# Editing a helical minibinder against a bacterial VOC domain-containing protein

The target, a bacterial VOC domain-containing protein, has this sequence: MSSYIPKGFQAITPYFMVHDADAFLDFLCAAFGAEEISAHREEDRLVHAELRVFGSVIEVGQPKGEFTATRVNLHVYVAQPEDVVDQALRAGATLLYPVTEHEYGEKSGGIADAFGNQWYIACVTDHHKRSIS

The starting minibinder, 84 residues long, has this one: MAKRPPTEKILERYTARVEAFRRQLDAAIAAGDDEAIDRVERSARVLEIVLAAQVEDWKDGRLGELKRRLDELLDEARRARGRR

Folding the sequences together gives this model.
Amino acid sequence: MSSYIPKGFQAITPYFMVHDADAFLDFLCAAFGAEEISAHREEDRLVHAELRVFGSVIEVGQPKGEFTATRVNLHVYVAQPEDVVDQALRAGATLLYPVTEHEYGEKSGGIADAFGNQWYIACVTDHHKRSIS
Amino acid sequence: MAKRPPTEKILERYTARVEAFRRQLDAAIAAGDDEAIDRVERSARVLEIVLAAQVEDWKDGRLGELKRRLDELLDEARRARGRR
């Protein structure tokens, strides 16, 4: 294992800058069962947080000054895409497209959250077709 | 089992969020700060969607109580902007 990456992180970590970061955490917890690792607040306002979502770490912050709001699109692998999409819709996401099996050996469904992010929730269906070469 | 009831830790988060909304709304109303009232209302509506779904899914009175408190806050925010 690499000594320069903190335990539980990967070399690339998604970092969301959203105007209502606490509301985004509410959504992540309800939609994806996100687990808060750490949160730093000043006067009831979230400044920065780290969460574990599906075993991966993400970061959330508030836009401030030159750090403007972001729009993130993520391709996410889960065991049961249909269940994850359903739970996200119940938590306030909107459906972009239903879970569909694709010719390239994967099924996925797309959702958008109220914060400008898009989530493509996927599971492999044929590993041979998902070869990297 | 894609759906799970909220954990005790998540219920603690929801409770803290509702209490923070109460403090924020009270302060915004006292200051006559319509922009702050609007911000509290928008943020509270996100949690309201979450709680509405979970109240429907689970028979946990704590979720119902949190939902009721949040609905009262939202009604008060609308009344405080008042003029519609």
């Amino acid at each position: 294992m690499s000594s320069y990456i903190p335990k539980g992180f990967q070399a690339i970590t998604p970092y969301f800058m959203v105007h209502d970061a606490d509301a985004f955490l509410d959504f992540l917890c309800a939609a994806f069962g996100a687990e808060e690792i750490s949160a730093h607040r000043e006067e009831d306002r979230l400044v920065h947080a780290e969460l574990r979502v599906f075993g991966s770490v993400i970061e959330v912050g508030q836009p401030k000054g030159e750090f403007t709001a972001t729009r993130v699109n993520l391709h996410v692998y889960v065991a049961q895409p249909e269940d994850v999409v359903d739970q996200a819709l119940r938590a306030g996401a909107t459906l972009l497209y239903p879970v569909t099996e694709h010719e390239y050996g994967e099924k996925s469904g797309g959702i958008a959250d109220a914060f400008g992010n898009q989530w493509y929730i996927a599971c492999v269906t044929d590993h041979h077709k998902r070869s990297i070469s | 089992m894609a759906k799970r009831p909220p954990t005790e830790k998540i219920l603690e988060r929801y409770t803290a969020r509702v209490e923070a909304f109460r403090r924020q709304l009270d302060a915004a109303i006292a200051a006559g700060d319509d922009e702050a009232i609007d911000r509290v209302e928008r943020s509270a509506r996100v949690l309201e969607i979450v709680l509405a779904a979970q109240v429907e899914d689970w028979k946990d009175g704590r979720l119902g109580e949190l939902k009721r408190r949040l609905d009262e806050l939202l009604d008060e925010a609308r009344r405080a902007r008042g003029r519609r």

The site lies mainly on the target's helices, where the acidic D22 and D26 sit among small or nonpolar residues such as A23, L25, A30 and A91. From the binder's first helix, R13 forms salt bridges with target D22 and D26, R17 with D26, and R23 with D44. The second helix lays V46, L47, I49 and V50 against the target, while its E56 and D57 pair with target R90.

All structures and effects here are computed predictions, and real binding may differ. Each design is compared with the baseline, the best design so far, which at first is the starting sequence. Edits always refer to the binder.

## Design 1: R23K

R23K makes predicted binding weaker, so the baseline stays. R23, on the first helix, forms a salt bridge with target D44, and with lysine there the binder cannot be placed confidently. The charge is conserved, which suggests that arginine's reach or broader hydrogen-bonding group matters in the starting pose.

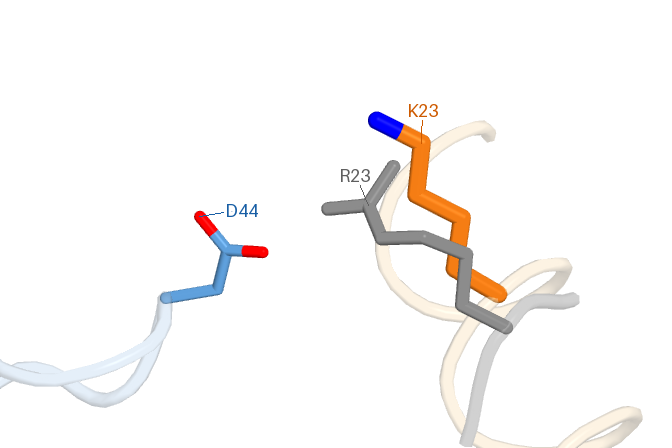
R23K beside target D44, with the old side chain in gray, the new one in orange and the target in blue. Only one of the repeated predictions is pictured each time, with dashes for its possible hydrogen bonds; some don't hold up in repeat predictions, and the text doesn't count them.

## Design 2: D57A

With D57A, predicted affinity is much higher, and this design becomes the baseline. Alanine gives up the second helix's salt bridge from D57 to target R90 and makes no lasting contact itself.

The whole binder shifts. Its I10 and R13 now rest against E36 on a target strand, V46 moves from target A23 to D26, and R13 no longer lies near the like-charged target R41. Binder S43 loses its hydrogen bond to target D20. The gain probably comes from this new seating: a salt bridge can look useful while favoring a poorer overall arrangement.

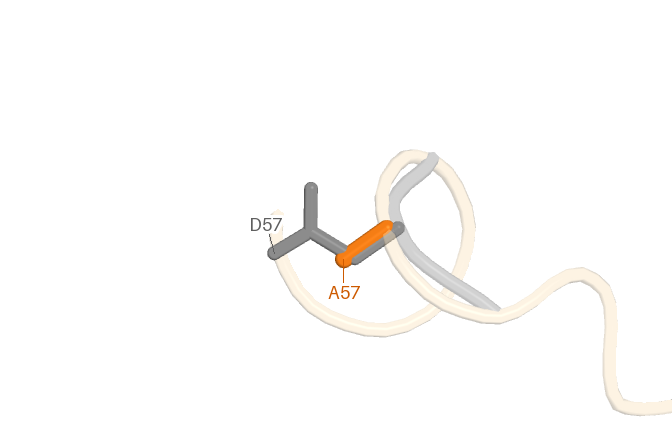
D57A, with the old binder laid onto the new pose and no target residue near enough to draw.

## Design 3: R17Y

R17Y is predicted to be very harmful and is dropped. In the baseline, R17 reaches from the first helix to lie against target D22 and pair with D26. The tyrosine variant has no reliable binding mode. A likely reason is that a neutral ring cannot replace a positive charge beside these aspartates.

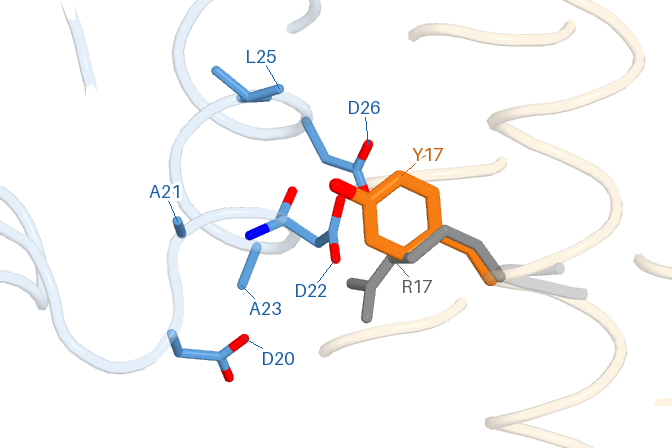
R17Y laid onto the baseline pose, with target D22, D26 and their neighbors.

## Design 4: I10K and R17H

Together, I10K and R17H give far weaker predicted binding, and neither is kept. They replace first-helix residues that touch target E36 (I10) and D22 and D26 (R17), and the binder's placement becomes uncertain. Histidine is shorter than arginine and mostly neutral, so the result fits a need for charge at position 17, though I10K may share the blame.

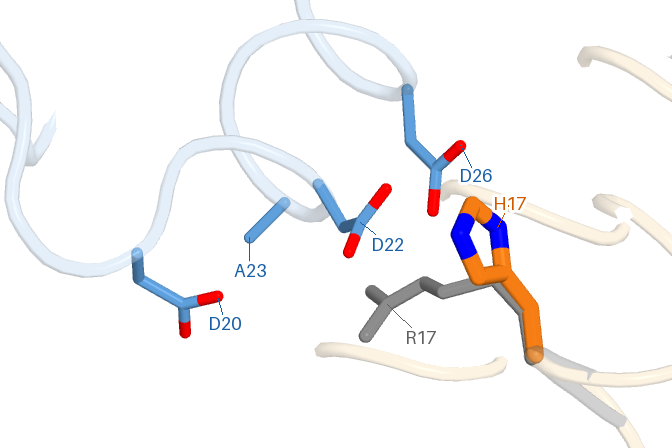
R17H laid onto the baseline pose, near target D20, D22, A23 and D26.

## Design 5: V46F and L47K

Predicted affinity is much lower with V46F and L47K, leaving the baseline unchanged. Both original side chains sit on the second helix against target D26, and the variant settles into no trustworthy pose. Phenylalanine may crowd the interface, or lysine may pack less well than leucine despite the nearby negative charge. This design cannot separate the two.

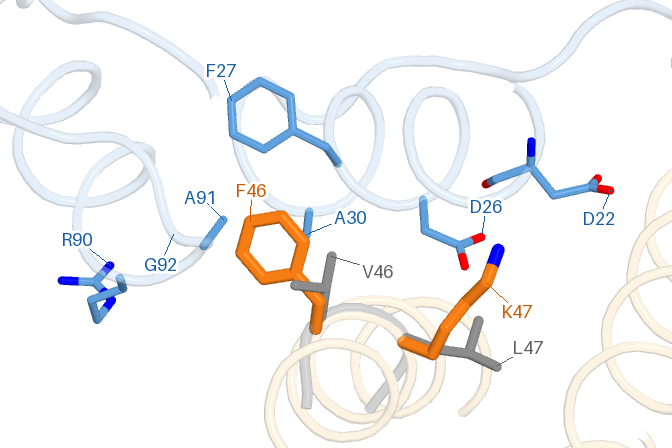
V46F and L47K laid onto the baseline pose, among target residues including D26, F27, A30 and A91.

## Design 6: I10E

I10E lowers predicted affinity and is not adopted here. Like isoleucine, the glutamate lies against target E36, and it adds a hydrogen bond to that residue's backbone. Meanwhile, binder R13 loses its salt bridge to target D22 and comes near target R41 again. These changes, along with placing one acid beside another, may outweigh the new bond.

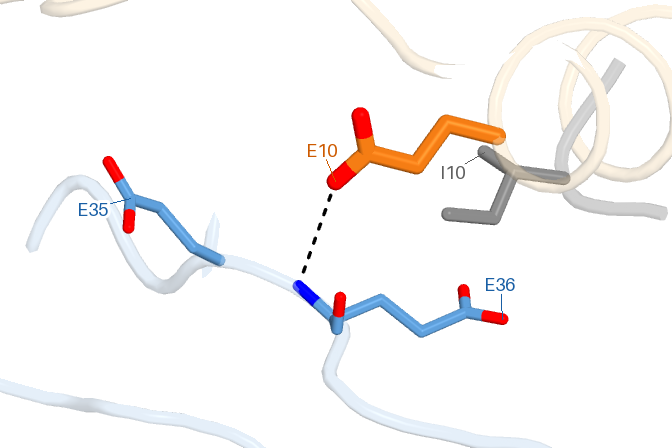
I10E next to target E35 and E36.

## Design 7: V50W

V50W weakens predicted binding sharply, so valine stays. On the second helix, V50 fits against target C29 and A30, whereas tryptophan leaves the complex poorly defined. Such small target side chains let helices approach closely, and there is probably no room between them for an indole ring.

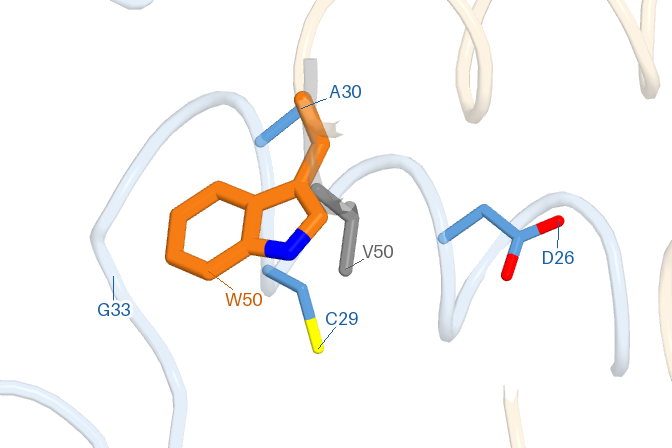
V50W with target D26, C29, A30 and G33.

## Design 8: R13I

For R13I, predicted affinity falls a long way, and the edit is discarded. Baseline R13 forms salt bridges with target D22, D26 and E36 and also leans on L25. With isoleucine, no dependable pose emerges. A nonpolar side chain might suit L25, but it offers nothing to the surrounding acids, which plausibly explains the loss.

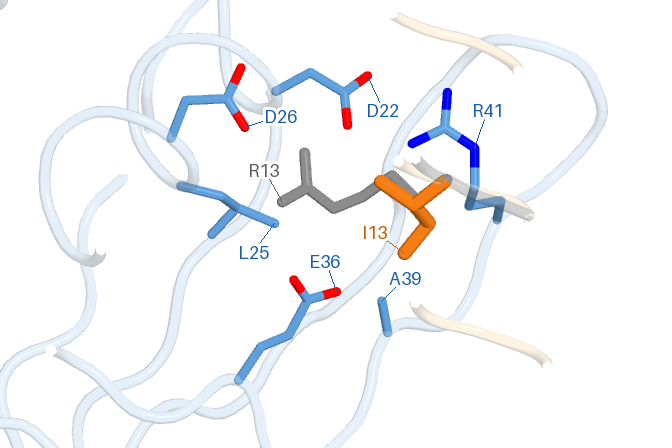
R13I laid onto the baseline pose, with target residues including D22, L25, D26 and E36.

## Design 9: I49W

I49W is predicted to be strongly harmful, and the baseline holds. I49 extends from the second helix to target A30 and A91, while the variant cannot be positioned with confidence. As at position 50, tryptophan keeps the nonpolar character but seems too bulky for a close fit against alanines.

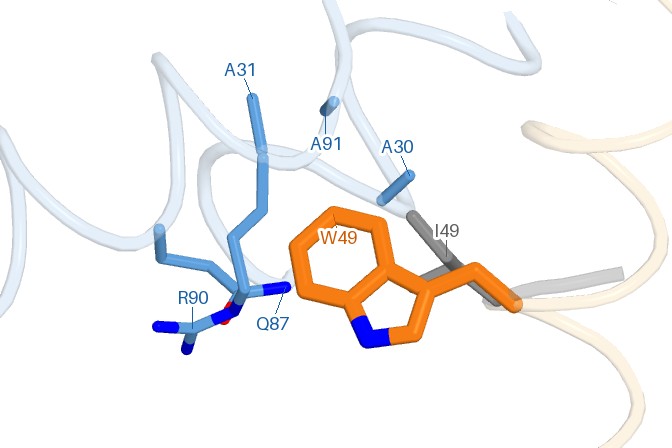
I49W laid onto the baseline pose, near target A30, A31, Q87, R90 and A91.

## Design 10: I10E and A16R

Combining I10E with A16R makes predicted binding much stronger, and both join D57A in the baseline. E10 again touches target E36 and hydrogen-bonds to its backbone. Further along the first helix, A16 has no regular partner, but R16 reaches target R41 and lies against it. Binder R4, in a loop, gains packing against target E35, while R13 loses its salt bridge to D22 and its packing against E36.

Because I10E alone is predicted to be harmful on the same baseline, adding A16R is what makes the difference, at least with E10 present. The contacts do not fully explain why, since R16 and target R41 are both positive. Arginines can stack their flat ends, however, and nearby acids may soften the repulsion.

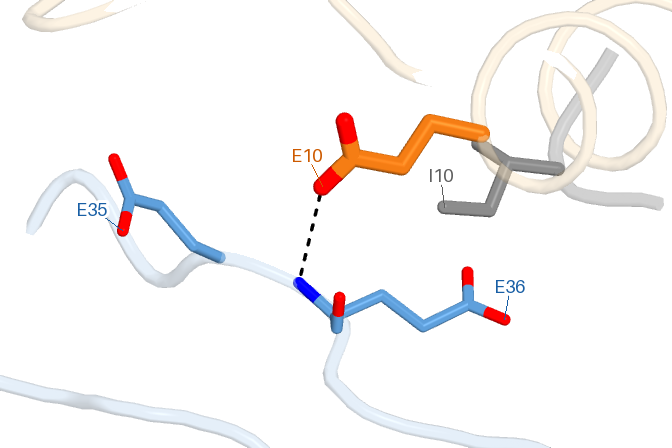
I10E in the paired design, beside target E35 and E36.

## Design 11: R13Q

Against the new baseline, R13Q gives much lower predicted affinity and is set aside. R13 still rests on target L25 and pairs with D26, and glutamine leaves the binder without a convincing placement. Glutamine can donate hydrogen bonds but is shorter and uncharged, so polarity alone appears insufficient.

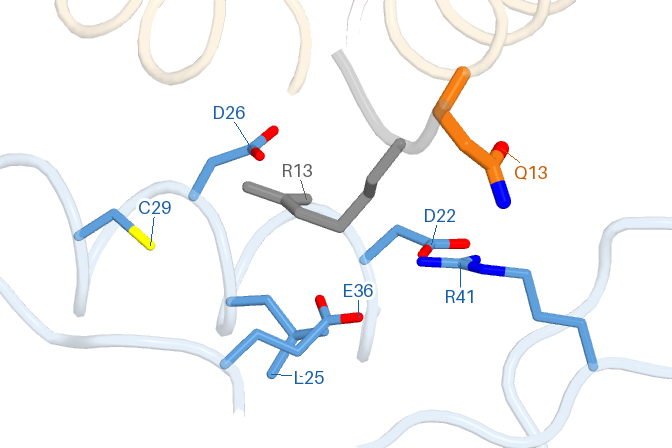
R13Q among target D22, L25, D26, C29, E36 and R41.

## Design 12: R4Q and R13T

Predicted binding is far weaker with R4Q and R13T, so both arginines remain. Binder R4 lies against target E35 and forms a salt bridge with it, while R13 engages target L25 and D26. Without them, the pose is uncertain. The result agrees with the other replacements of R13, but the share due to R4Q is unknown.

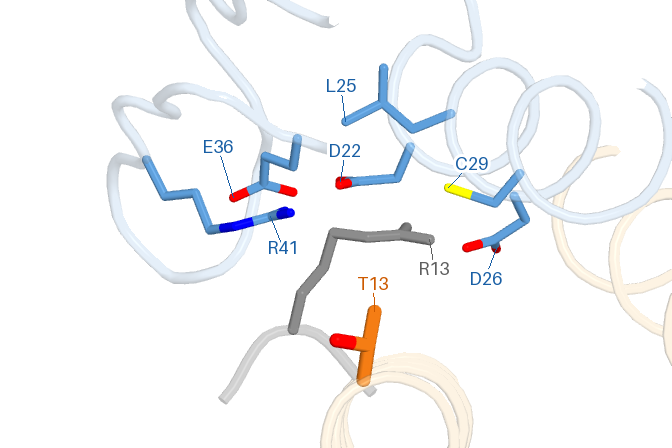
R13T with target D22, L25, D26, C29, E36 and R41.

## Design 13: L47Y

L47Y brings a large drop in predicted affinity and is not carried forward. Leucine sits against target D26, and the tyrosine variant yields no reliable interface. Its longer, rigid side chain may fit poorly beside an aspartate that binder R13, R17 and V46 also contact.

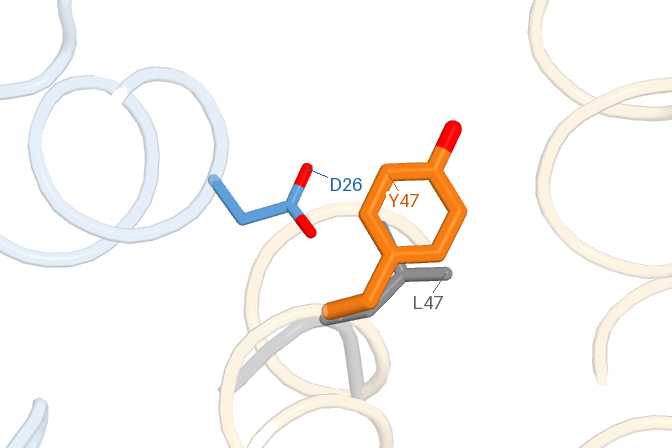
L47Y beside target D26.

## Design 14: I49D

The edit I49D is predicted to be very harmful, and isoleucine is retained. Where I49 covers target A30 and A91, aspartate only grazes R90. Any attraction to that arginine seems too little to repay the lost nonpolar contact. Taken with I49W, this suggests that position 49 needs both moderate size and hydrophobicity.

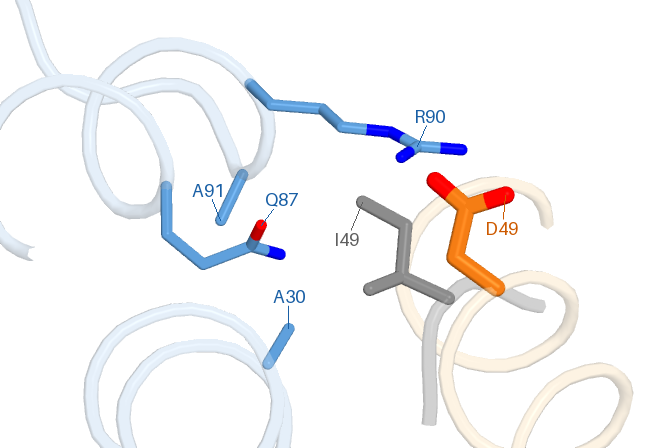
I49D with target A30, Q87, R90 and A91.

## Design 15: R4L and R16Q

R4L and R16Q together leave predicted binding much weaker, and the baseline stands. They remove the arginines that meet target E35 and R41, and the binder no longer has a well-defined position. Contacts with the target's strands therefore appear to matter, although either edit could account for the loss.

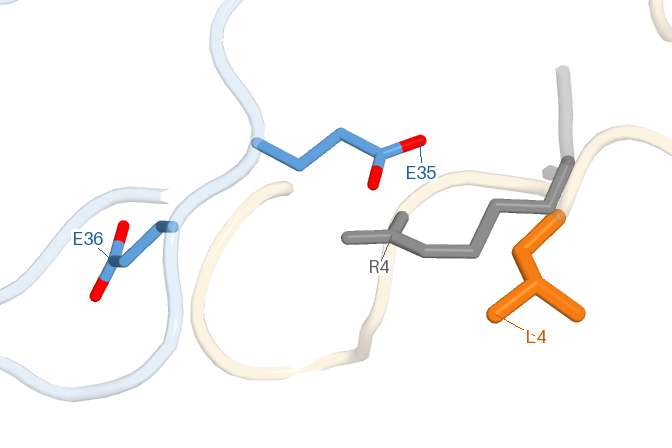
R4L laid onto the baseline pose, near target E35 and E36.

## Design 16: V46W

With V46W, predicted affinity is far lower, so the edit is rejected. Valine nestles against target D26, whereas tryptophan gives no credible pose. Crowding between the helices is a reasonable inference, and it also fits the earlier design containing V46F.

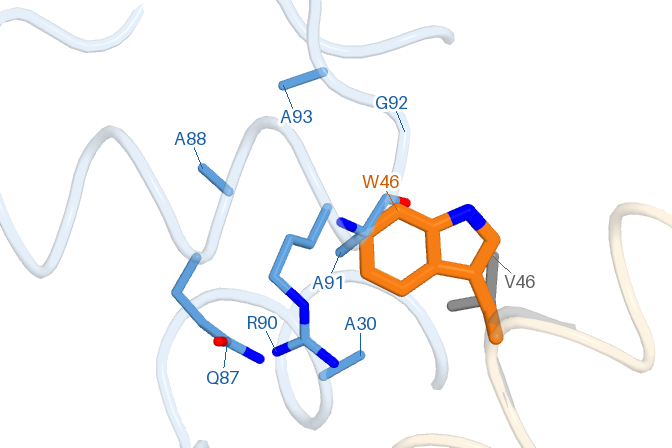
V46W laid onto the baseline pose, with target residues including A30, Q87, R90 and A91.

## The final design: I10E, A16R and D57A

Design 10 is the best overall, with a confidently modelled interface and much stronger predicted binding than the start.

Its sequence is: MAKRPPTEKELERYTRRVEAFRRQLDAAIAAGDDEAIDRVERSARVLEIVLAAQVEAWKDGRLGELKRRLDELLDEARRARGRR

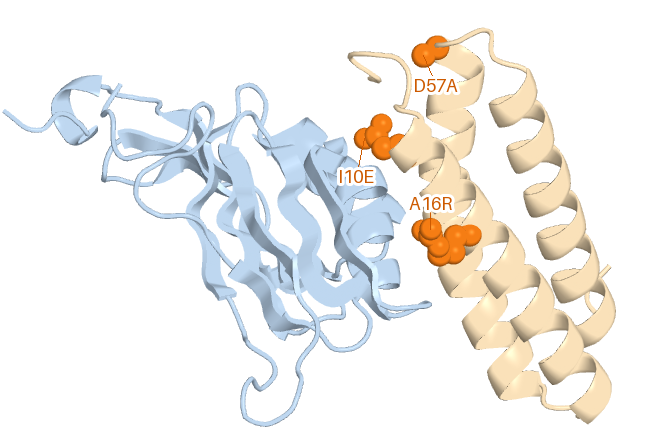
The final complex, with the target in pale blue, the binder in pale orange and the side chains changed by I10E, A16R and D57A as orange spheres.

## What this target wants from a binder

The predictions favor long, positive side chains facing target D22 and D26, supplied by binder R13 and R17. Every design that replaces either has much lower predicted affinity. On the second helix, they favor compact aliphatic residues: V46 and L47 against target D26, I49 against A30 and A91, and V50 against C29 and A30.

Along the target's strands, the favored design sets R4 against E35, E10 against E36 and R16 against R41. Glutamate at position 10 is supported only in the company of R16. At position 57, alanine is preferred to aspartate, even at the cost of a salt bridge to target R90.

The predictions argue against neutralizing the interface arginines, putting large aromatic rings on the second helix's contact face, or introducing charge into that nonpolar cluster, most clearly at position 49.